The starting design is an 86-residue minibinder modeled against a ketosteroid isomerase homolog from Pseudomonadota. All structures and outcomes here are computed, and none has been checked by experiment.

Target: MSDTDDVTAASERFYAALSRMAQGSADSMSEAWEHTAGVTALHPVGGREEGWDAVAGSFAAVAGMCSEGRIEMLGREVRTEGDLAYETGTESGRLTMAGRELRVDHRVTNIYHRSAEGWRMVHHHTDISPALLQIVEEARRPAGG

Starting design: GESGKLRRFSFLPVGEDLKTGKYVYFLPIAEMPDADDPENREELEKLAREEAEKYKDNPNATIKIQPVKKKNGSYILFLVVEIELQ

The predicted pose of the binder on its target:
Amino acid sequence: MSDTDDVTAASERFYAALSRMAQGSADSMSEAWEHTAGVTALHPVGGREEGWDAVAGSFAAVAGMCSEGRIEMLGREVRTEGDLAYETGTESGRLTMAGRELRVDHRVTNIYHRSAEGWRMVHHHTDISPALLQIVEEARRPAGG
Amino acid sequence: GESGKLRRFSFLPVGEDLKTGKYVYFLPIAEMPDADDPENREELEKLAREEAEKYKDNPNATIKIQPVKKKNGSYILFLVVEIELQ
């Protein structure tokens, strides 16, 4: 057994929870995340949730829009250093949200921390491609500009 | 008041709509804990119109207001932006 195997298991718990969120329930996020004031989640097009209450609330709100789906990590690369670890890869899947079937592909960096209770997520950062971000930003441009 | 507060959250569902091929962006505008309270509804509709104004002249964007009912009976109001990827 290695730290990498343990972190991969923690990542698998998070992606199982994320898939359950896509199916309508964010309750499993509680077992995947550390419950502290320091945890963070970053939006693909802005925004930052800080602290477990804010992070949990954001997943619950998304779950309320979802009816079916599955989201997985592709191309996982894991690095560990003491009680901290990070992983990178592509968060990929499909979900039905507000009646629309969407394909999702986000580059992702996740950070895990080991405590007496094992490895749990402390940071989730998803992004979109620069080309798509530019399209979204151009769509938000004020009238007449 | 408290019932009219906007809540922004960090996990924005963005992706390609598999039926249309358009890129879809969901922007949460507000949570409406009592859909029958006219003061809450009026405030949320005003905020939705203000946010939609940002997109009104973009020929590649289609704007919709989408209420989504949560399991607890409240609603989240979304601005849905559909964008041509080309």

The binder's first strand and the loop after it run along target R100–R103, with backbone hydrogen bonds from binder E16 and L18. Binder D17 and E82 form salt bridges with target R100. Nonpolar binder side chains meet target V45, A61, V62, M65 and M97, while binder Y23, Y55 and I83 lie against the target helix spanning L132–A139. Each trial is compared with the parent, the best design up to that point. Swaps always refer to the binder.

The first trial is R8→I + L12→V. Both are loop residues: R8 grazes target E49, and L12 rests on target V45. In the mutant, predicted binding is preserved. I8 makes no lasting contact and V12 still reaches V45, so the smaller nonpolar side chain seems sufficient. The parent is unchanged.

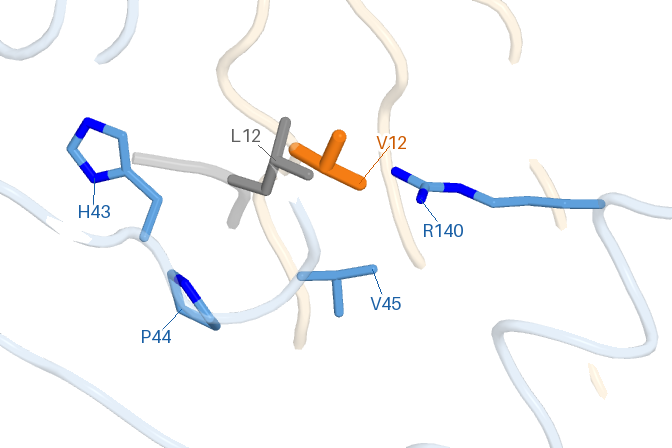
L12→V near target H43, P44, V45 and R140, with the old side chain gray, the new one orange and target residues blue. These views use one predicted model apiece and draw its polar contacts as dashes; only those that persist from model to model count as bonds in the text.

L18→D replaces a loop leucine that lies against target R94, E101 and R103 and hydrogen bonds to the E101 backbone. After the swap, the binder likely binds more loosely, and the model cannot place it reliably. Aspartate probably gives up nonpolar contact with these long side chains while bringing negative charge near E101. L18 stays.

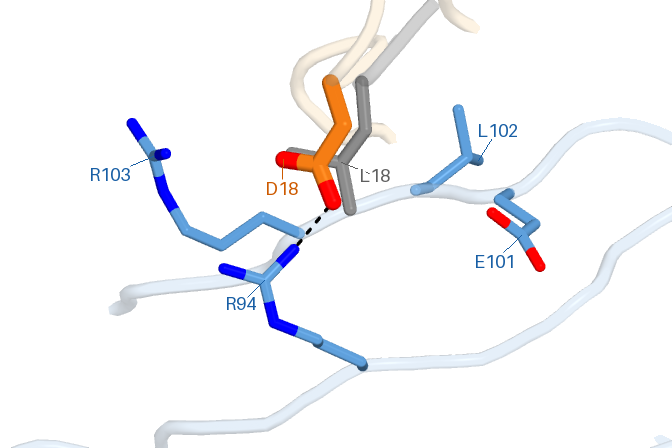
L18→D with target R94, E101, L102 and R103.

In D17→W + K71→N, the first-strand aspartate pairs with target R100, while the loop lysine only brushes target G24 and S25. The pair is expected to lower affinity and is dropped. No dependable pose emerges. Loss of the salt bridge is a plausible cause, though the swaps are not separated.

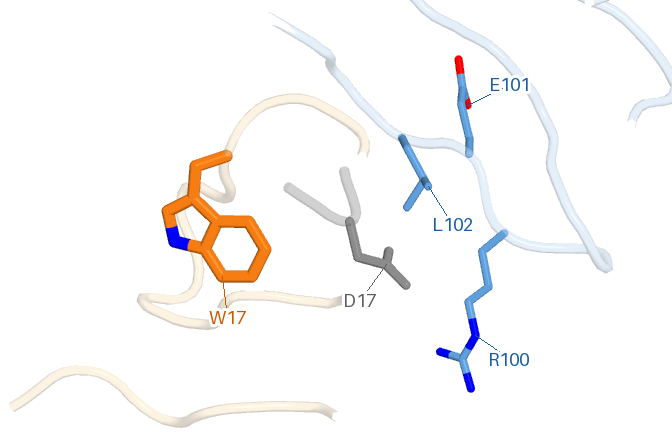
D17→W laid onto the parent's pose, with target R100, E101 and L102.

E82→D shortens the fourth-strand acid that also pairs with target R100. As modeled, it appears to leave binding unaffected. D82 keeps the salt bridge, suggesting that either length of acid serves here. The parent retains E82.

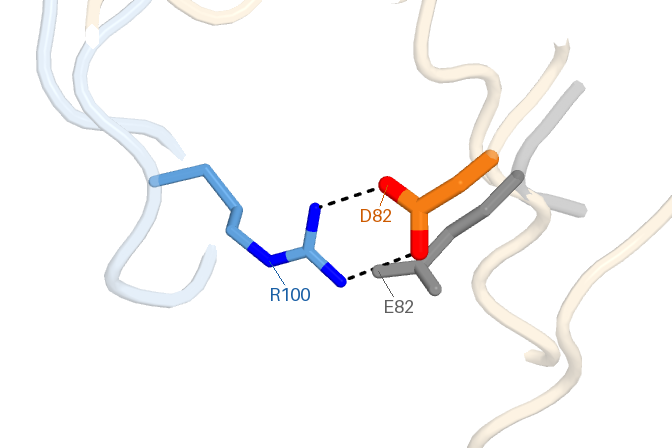
E82→D with target R100.

L12→R + Y25→L alters a loop residue and a second-strand residue that both contact target V45. The mutant shows enhanced predicted binding and becomes the parent. L25 keeps the V45 contact, while R12 sits near the like charge of target R140. Binder S10 and F11 gain hydrogen bonds to target E49, and binder E16 settles against target R103. These neighboring gains may outweigh the repulsion, but neither swap can be credited alone.

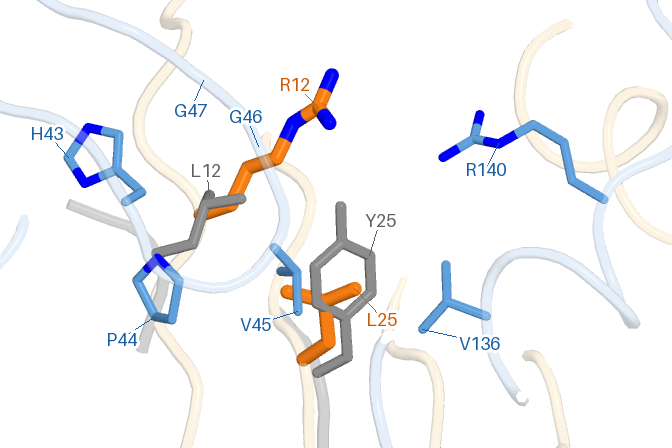
L12→R + Y25→L with target H43–G47, V136 and R140.

Next is E16→D + L25→I. First-strand E16 meets target R103 through a backbone hydrogen bond, side-chain contact and a salt bridge, and L25 touches target V45. After these swaps, the binder likely binds far more loosely, and its placement is uncertain. Both are conservative, but the shorter acid may fit R103 poorly, or isoleucine's branch may crowd its site. Neither is kept.

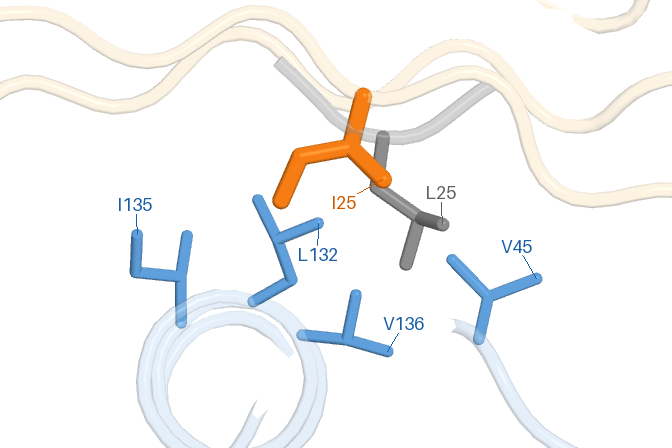
L25→I with target V45, L132, I135 and V136.

R12→L + E16→Y removes the arginine near target R140 and the glutamate paired with target R103. This is expected to lower affinity, so the parent stands. L12 returns to target V45, and Y16 keeps the backbone bond and side-chain contact with R103 but cannot form the salt bridge. Binder F11 also loses its hydrogen bond to target E49. Relieving the repulsion apparently does not offset these losses.

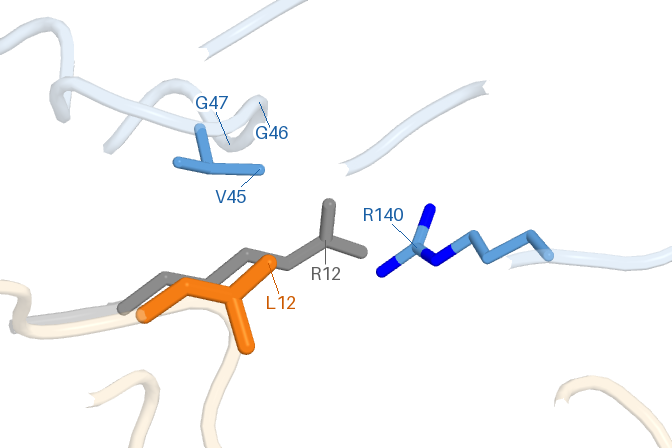
R12→L with target V45, G46, G47 and R140.

D17→M changes only the first-strand aspartate that pairs with target R100. In the model it appears to impair binding severely, leaving no reliable pose. With the earlier tryptophan variant, this suggests that the position needs its negative charge and that nonpolar bulk is no substitute. D17 remains.

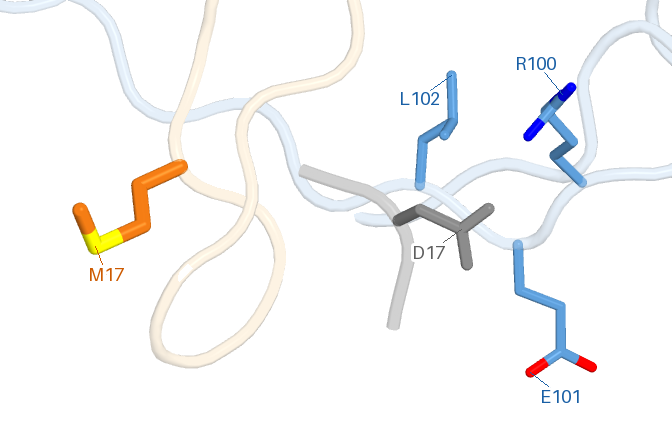
D17→M laid onto the parent's pose, with target R100, E101 and L102.

V68→D puts an acid on the third strand, where valine contacts target M65 and A98. The mutant's predicted binding is sharply diminished, and it is set aside. Its position on the target is unresolved. A carboxylate against this nonpolar patch would probably lose water without gaining a partner.

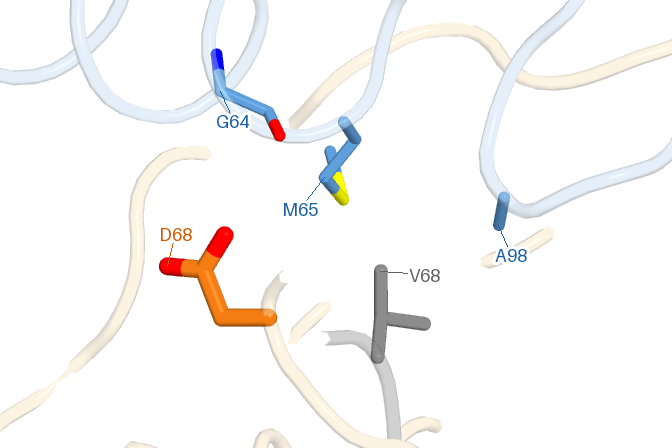
V68→D laid onto the parent's pose, with target G64, M65 and A98.

E16→K + F26→N reverses the charge facing target R103 and replaces a second-strand ring that rests on target M97 and A98. After the change, the binder likely binds much more loosely, with no trustworthy pose. Lysine could repel R103, and asparagine would cover the nonpolar surface poorly, so either may be responsible. The parent is retained.

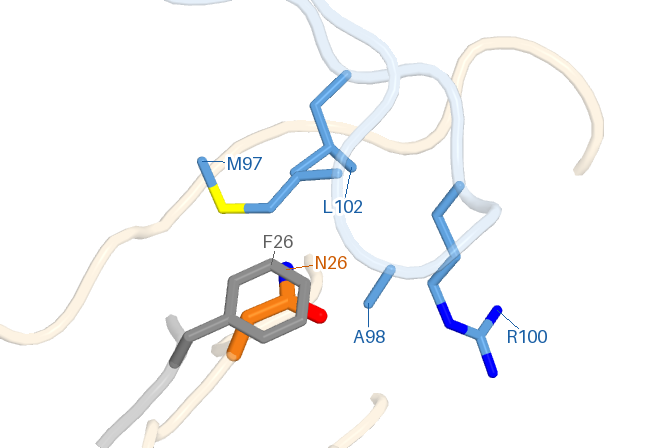
F26→N with target M97, A98, R100 and L102.

In L18→R + N58→E, the leucine lies against target R94 and E101–R103, and the loop asparagine touches target A139. The combination is expected to lower affinity greatly and is not kept. The model finds no convincing placement. Arginine would sit between two target arginines, and both charges tried at position 18 now accompany a loss, although E58 may contribute here.

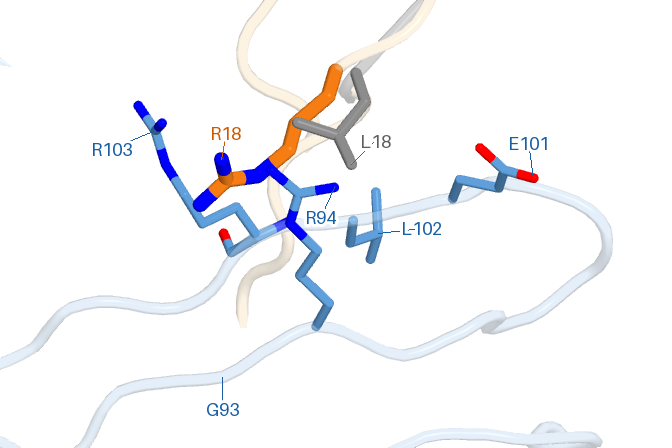
L18→R laid onto the parent's pose, with target G93, R94 and E101–R103.

P13→L + V14→F changes adjacent first-strand residues, which touch target M97 and P44, respectively. As modeled, the pair appears to enhance binding, and it becomes the parent. L13 reaches target V62 as well as M97, while F14 meets target V45, I128, L132 and V136. The larger side chains probably fill nonpolar space on both sides of the strand, outweighing the loss of hydrogen bonds to target E49. Their separate contributions are unknown.

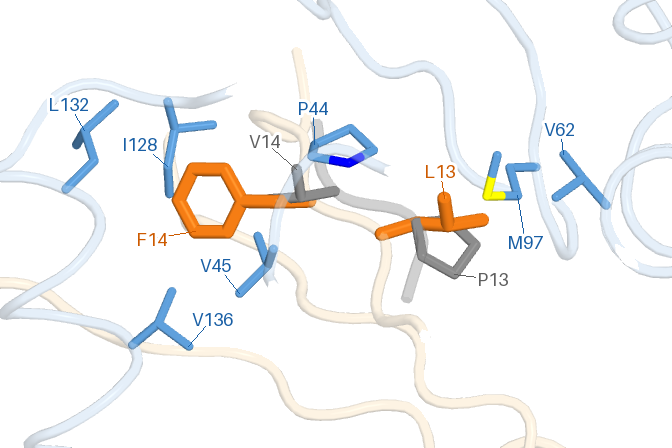
P13→L + V14→F with target P44, V45, V62, M97, I128, L132 and V136.

F9→M + N58→D involves two loops. F9 rests on target A61, while N58 touches target A139 and hydrogen bonds to the target E138 backbone. The mutant's predicted binding is preserved. M9 only skims A61 and D58 has no persistent contact, but binder S10 and F11 regain their bonds to target E49, which may compensate. The parent stays.

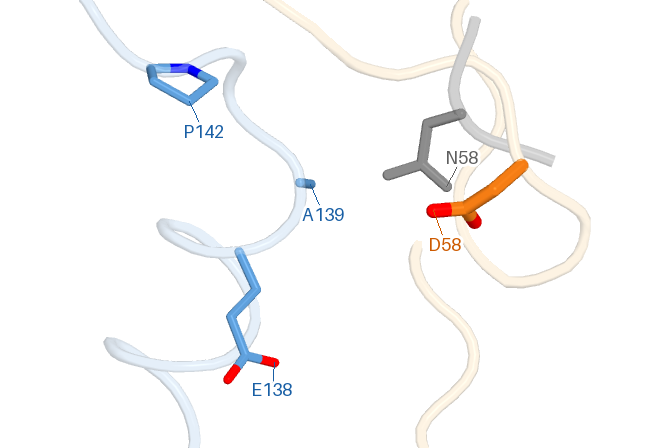
N58→D with target E138, A139 and P142.

In E16→Q + I83→M, the glutamate holds target R103 through the backbone in this parent, and the fourth-strand isoleucine contacts target I135 and A139. After both swaps, the binder likely binds as before. Q16 keeps the backbone bond, so charge seems dispensable here. M83 adds target V136, while binder L85 loses target I135, perhaps an even trade. Neither swap is carried forward.

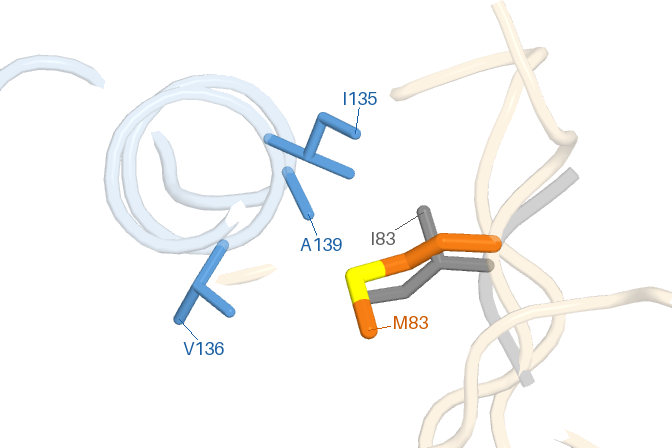
I83→M with target I135, V136 and A139.

The next trial is R12→N + N58→D. R12 now lies against target V45 and hydrogen bonds to its backbone, while N58 contacts target E138 and A139. The pair is expected to lower affinity steeply, and the parent is kept. No reliable pose is found. Since N58→D was tolerated alongside F9→M, suspicion falls on N12, which lacks the nonpolar surface that leucine, valine and arginine's stem can offer V45.

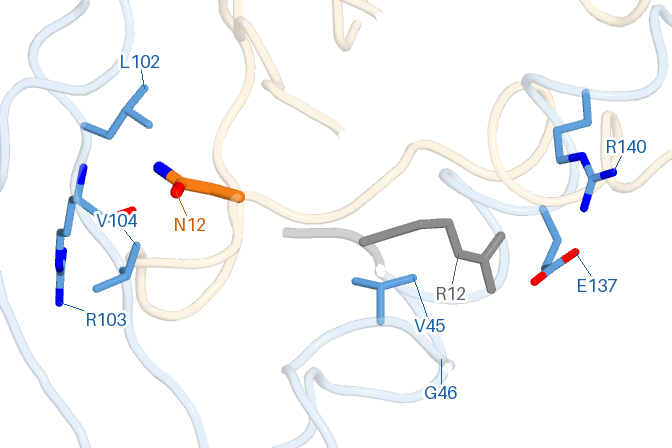
R12→N laid onto the parent's pose, with target V45, G46, L102–V104, E137 and R140.

G15→F adds a side chain to the first strand, where glycine makes only faint contact with target R103 and V104. In the model it appears to enhance binding greatly, and it becomes the parent. F15 lies against target L102 and V104, probably filling a nonpolar space that glycine left empty. Binder L13 gains target P44 and binder F14 gains target I135, although binder V24 and L25 lose contact with target L102 and V45, respectively.

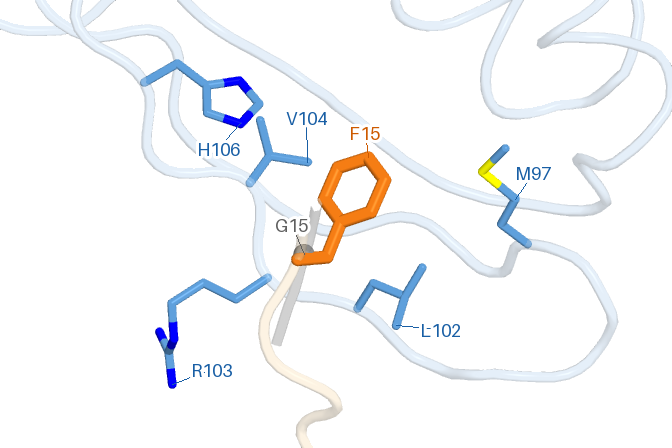
G15→F with target M97, L102, R103, V104 and H106.

In V68→K + V80→F, V68 contacts target G64 and M65, while fourth-strand V80 scarcely reaches target R100. The mutant's predicted binding is strongly diminished, and it is discarded. Its pose is uncertain. Lysine, like aspartate earlier, may be ill suited to the surface around M65, but the added bulk at position 80 could also be at fault.

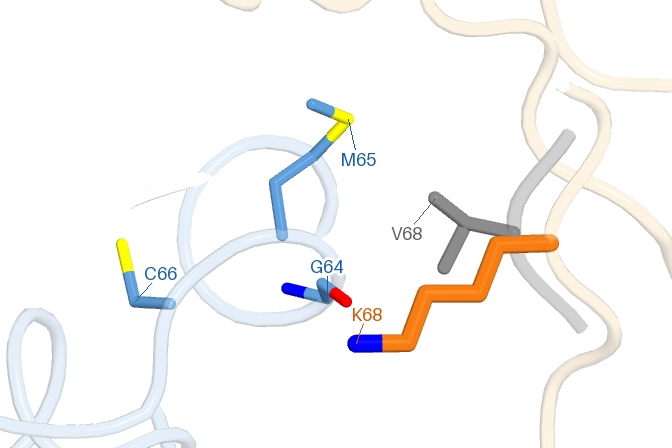
V68→K laid onto the parent's pose, with target G64, M65 and C66.

I65→P + V80→F changes a third-strand residue with no lasting target contact, together with the valine at the edge of target R100. After these swaps, the binder likely binds far more loosely and cannot be placed with confidence. Lost contacts do not explain this. Proline may disrupt the binder's sheet, or F80, shared with the preceding trial, may crowd its surroundings. The parent stands.

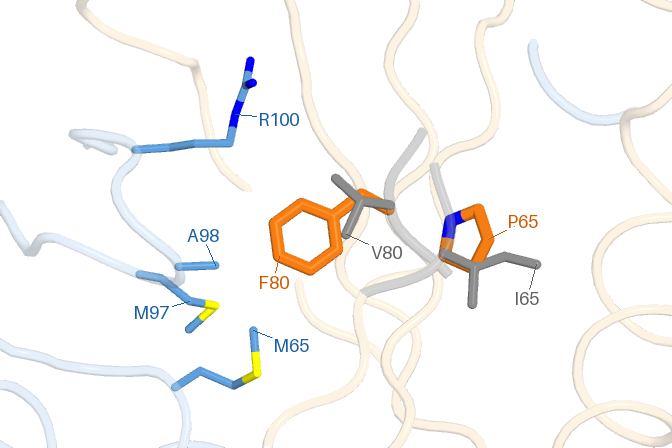
I65→P + V80→F with target M65, M97, A98 and R100.

In F26→V + D57→G, the ring contacts target M65, M97 and L102, while the loop aspartate has no regular target partner. The pair is expected to lower affinity greatly and is not kept. The pose is again unresolved. Valine, like asparagine, is probably too small to span this patch, though glycine may also loosen the loop.

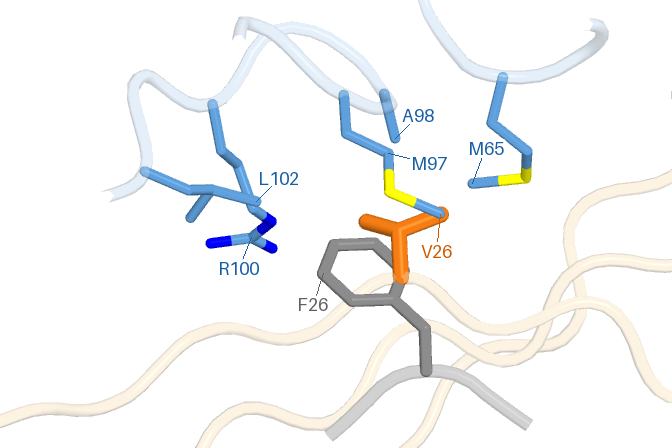
F26→V laid onto the parent's pose, with target M65, M97, A98, R100 and L102.

The best design overall comes from the G15→F trial and carries L12→R + P13→L + V14→F + G15→F + Y25→L. It is predicted to bind far better than the starting design, and its interface is modeled with confidence.

Final design: GESGKLRRFSFRLFFEDLKTGKYVLFLPIAEMPDADDPENREELEKLAREEAEKYKDNPNATIKIQPVKKKNGSYILFLVVEIELQ

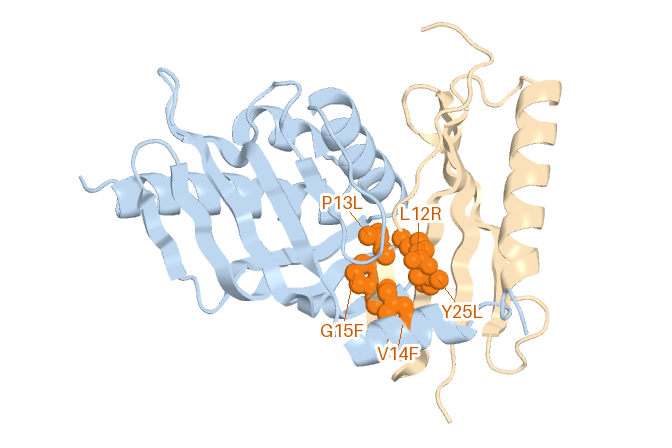
The final complex, with the target pale blue, the binder pale orange and side chains that differ from the start shown as orange spheres.

The predictions favor a binder whose first strand carries large nonpolar side chains: leucine at 13 toward target P44, V62 and M97, phenylalanine at 14 toward target I128, L132, I135 and V136, and phenylalanine at 15 on target L102 and V104. Arginine suits binder position 12, where it contacts target V45 and, in the final model, pairs with target E137 despite the nearby R140. Binder positions 16 and 18 hold the target backbone at R103 and E101, with glutamate or glutamine at 16 and leucine at 18. Target R100 is best met by aspartate at binder position 17, with either acid accepted at 82. Binder F26 and V68 cover the nonpolar surface around target M65.

The predictions argue against removing the acid at binder position 17 or placing charge at 18 or 68. On weaker evidence from paired swaps, they also disfavor asparagine at 12, aspartate, lysine or tyrosine at 16, small side chains at 26, proline at 65 and phenylalanine at 80.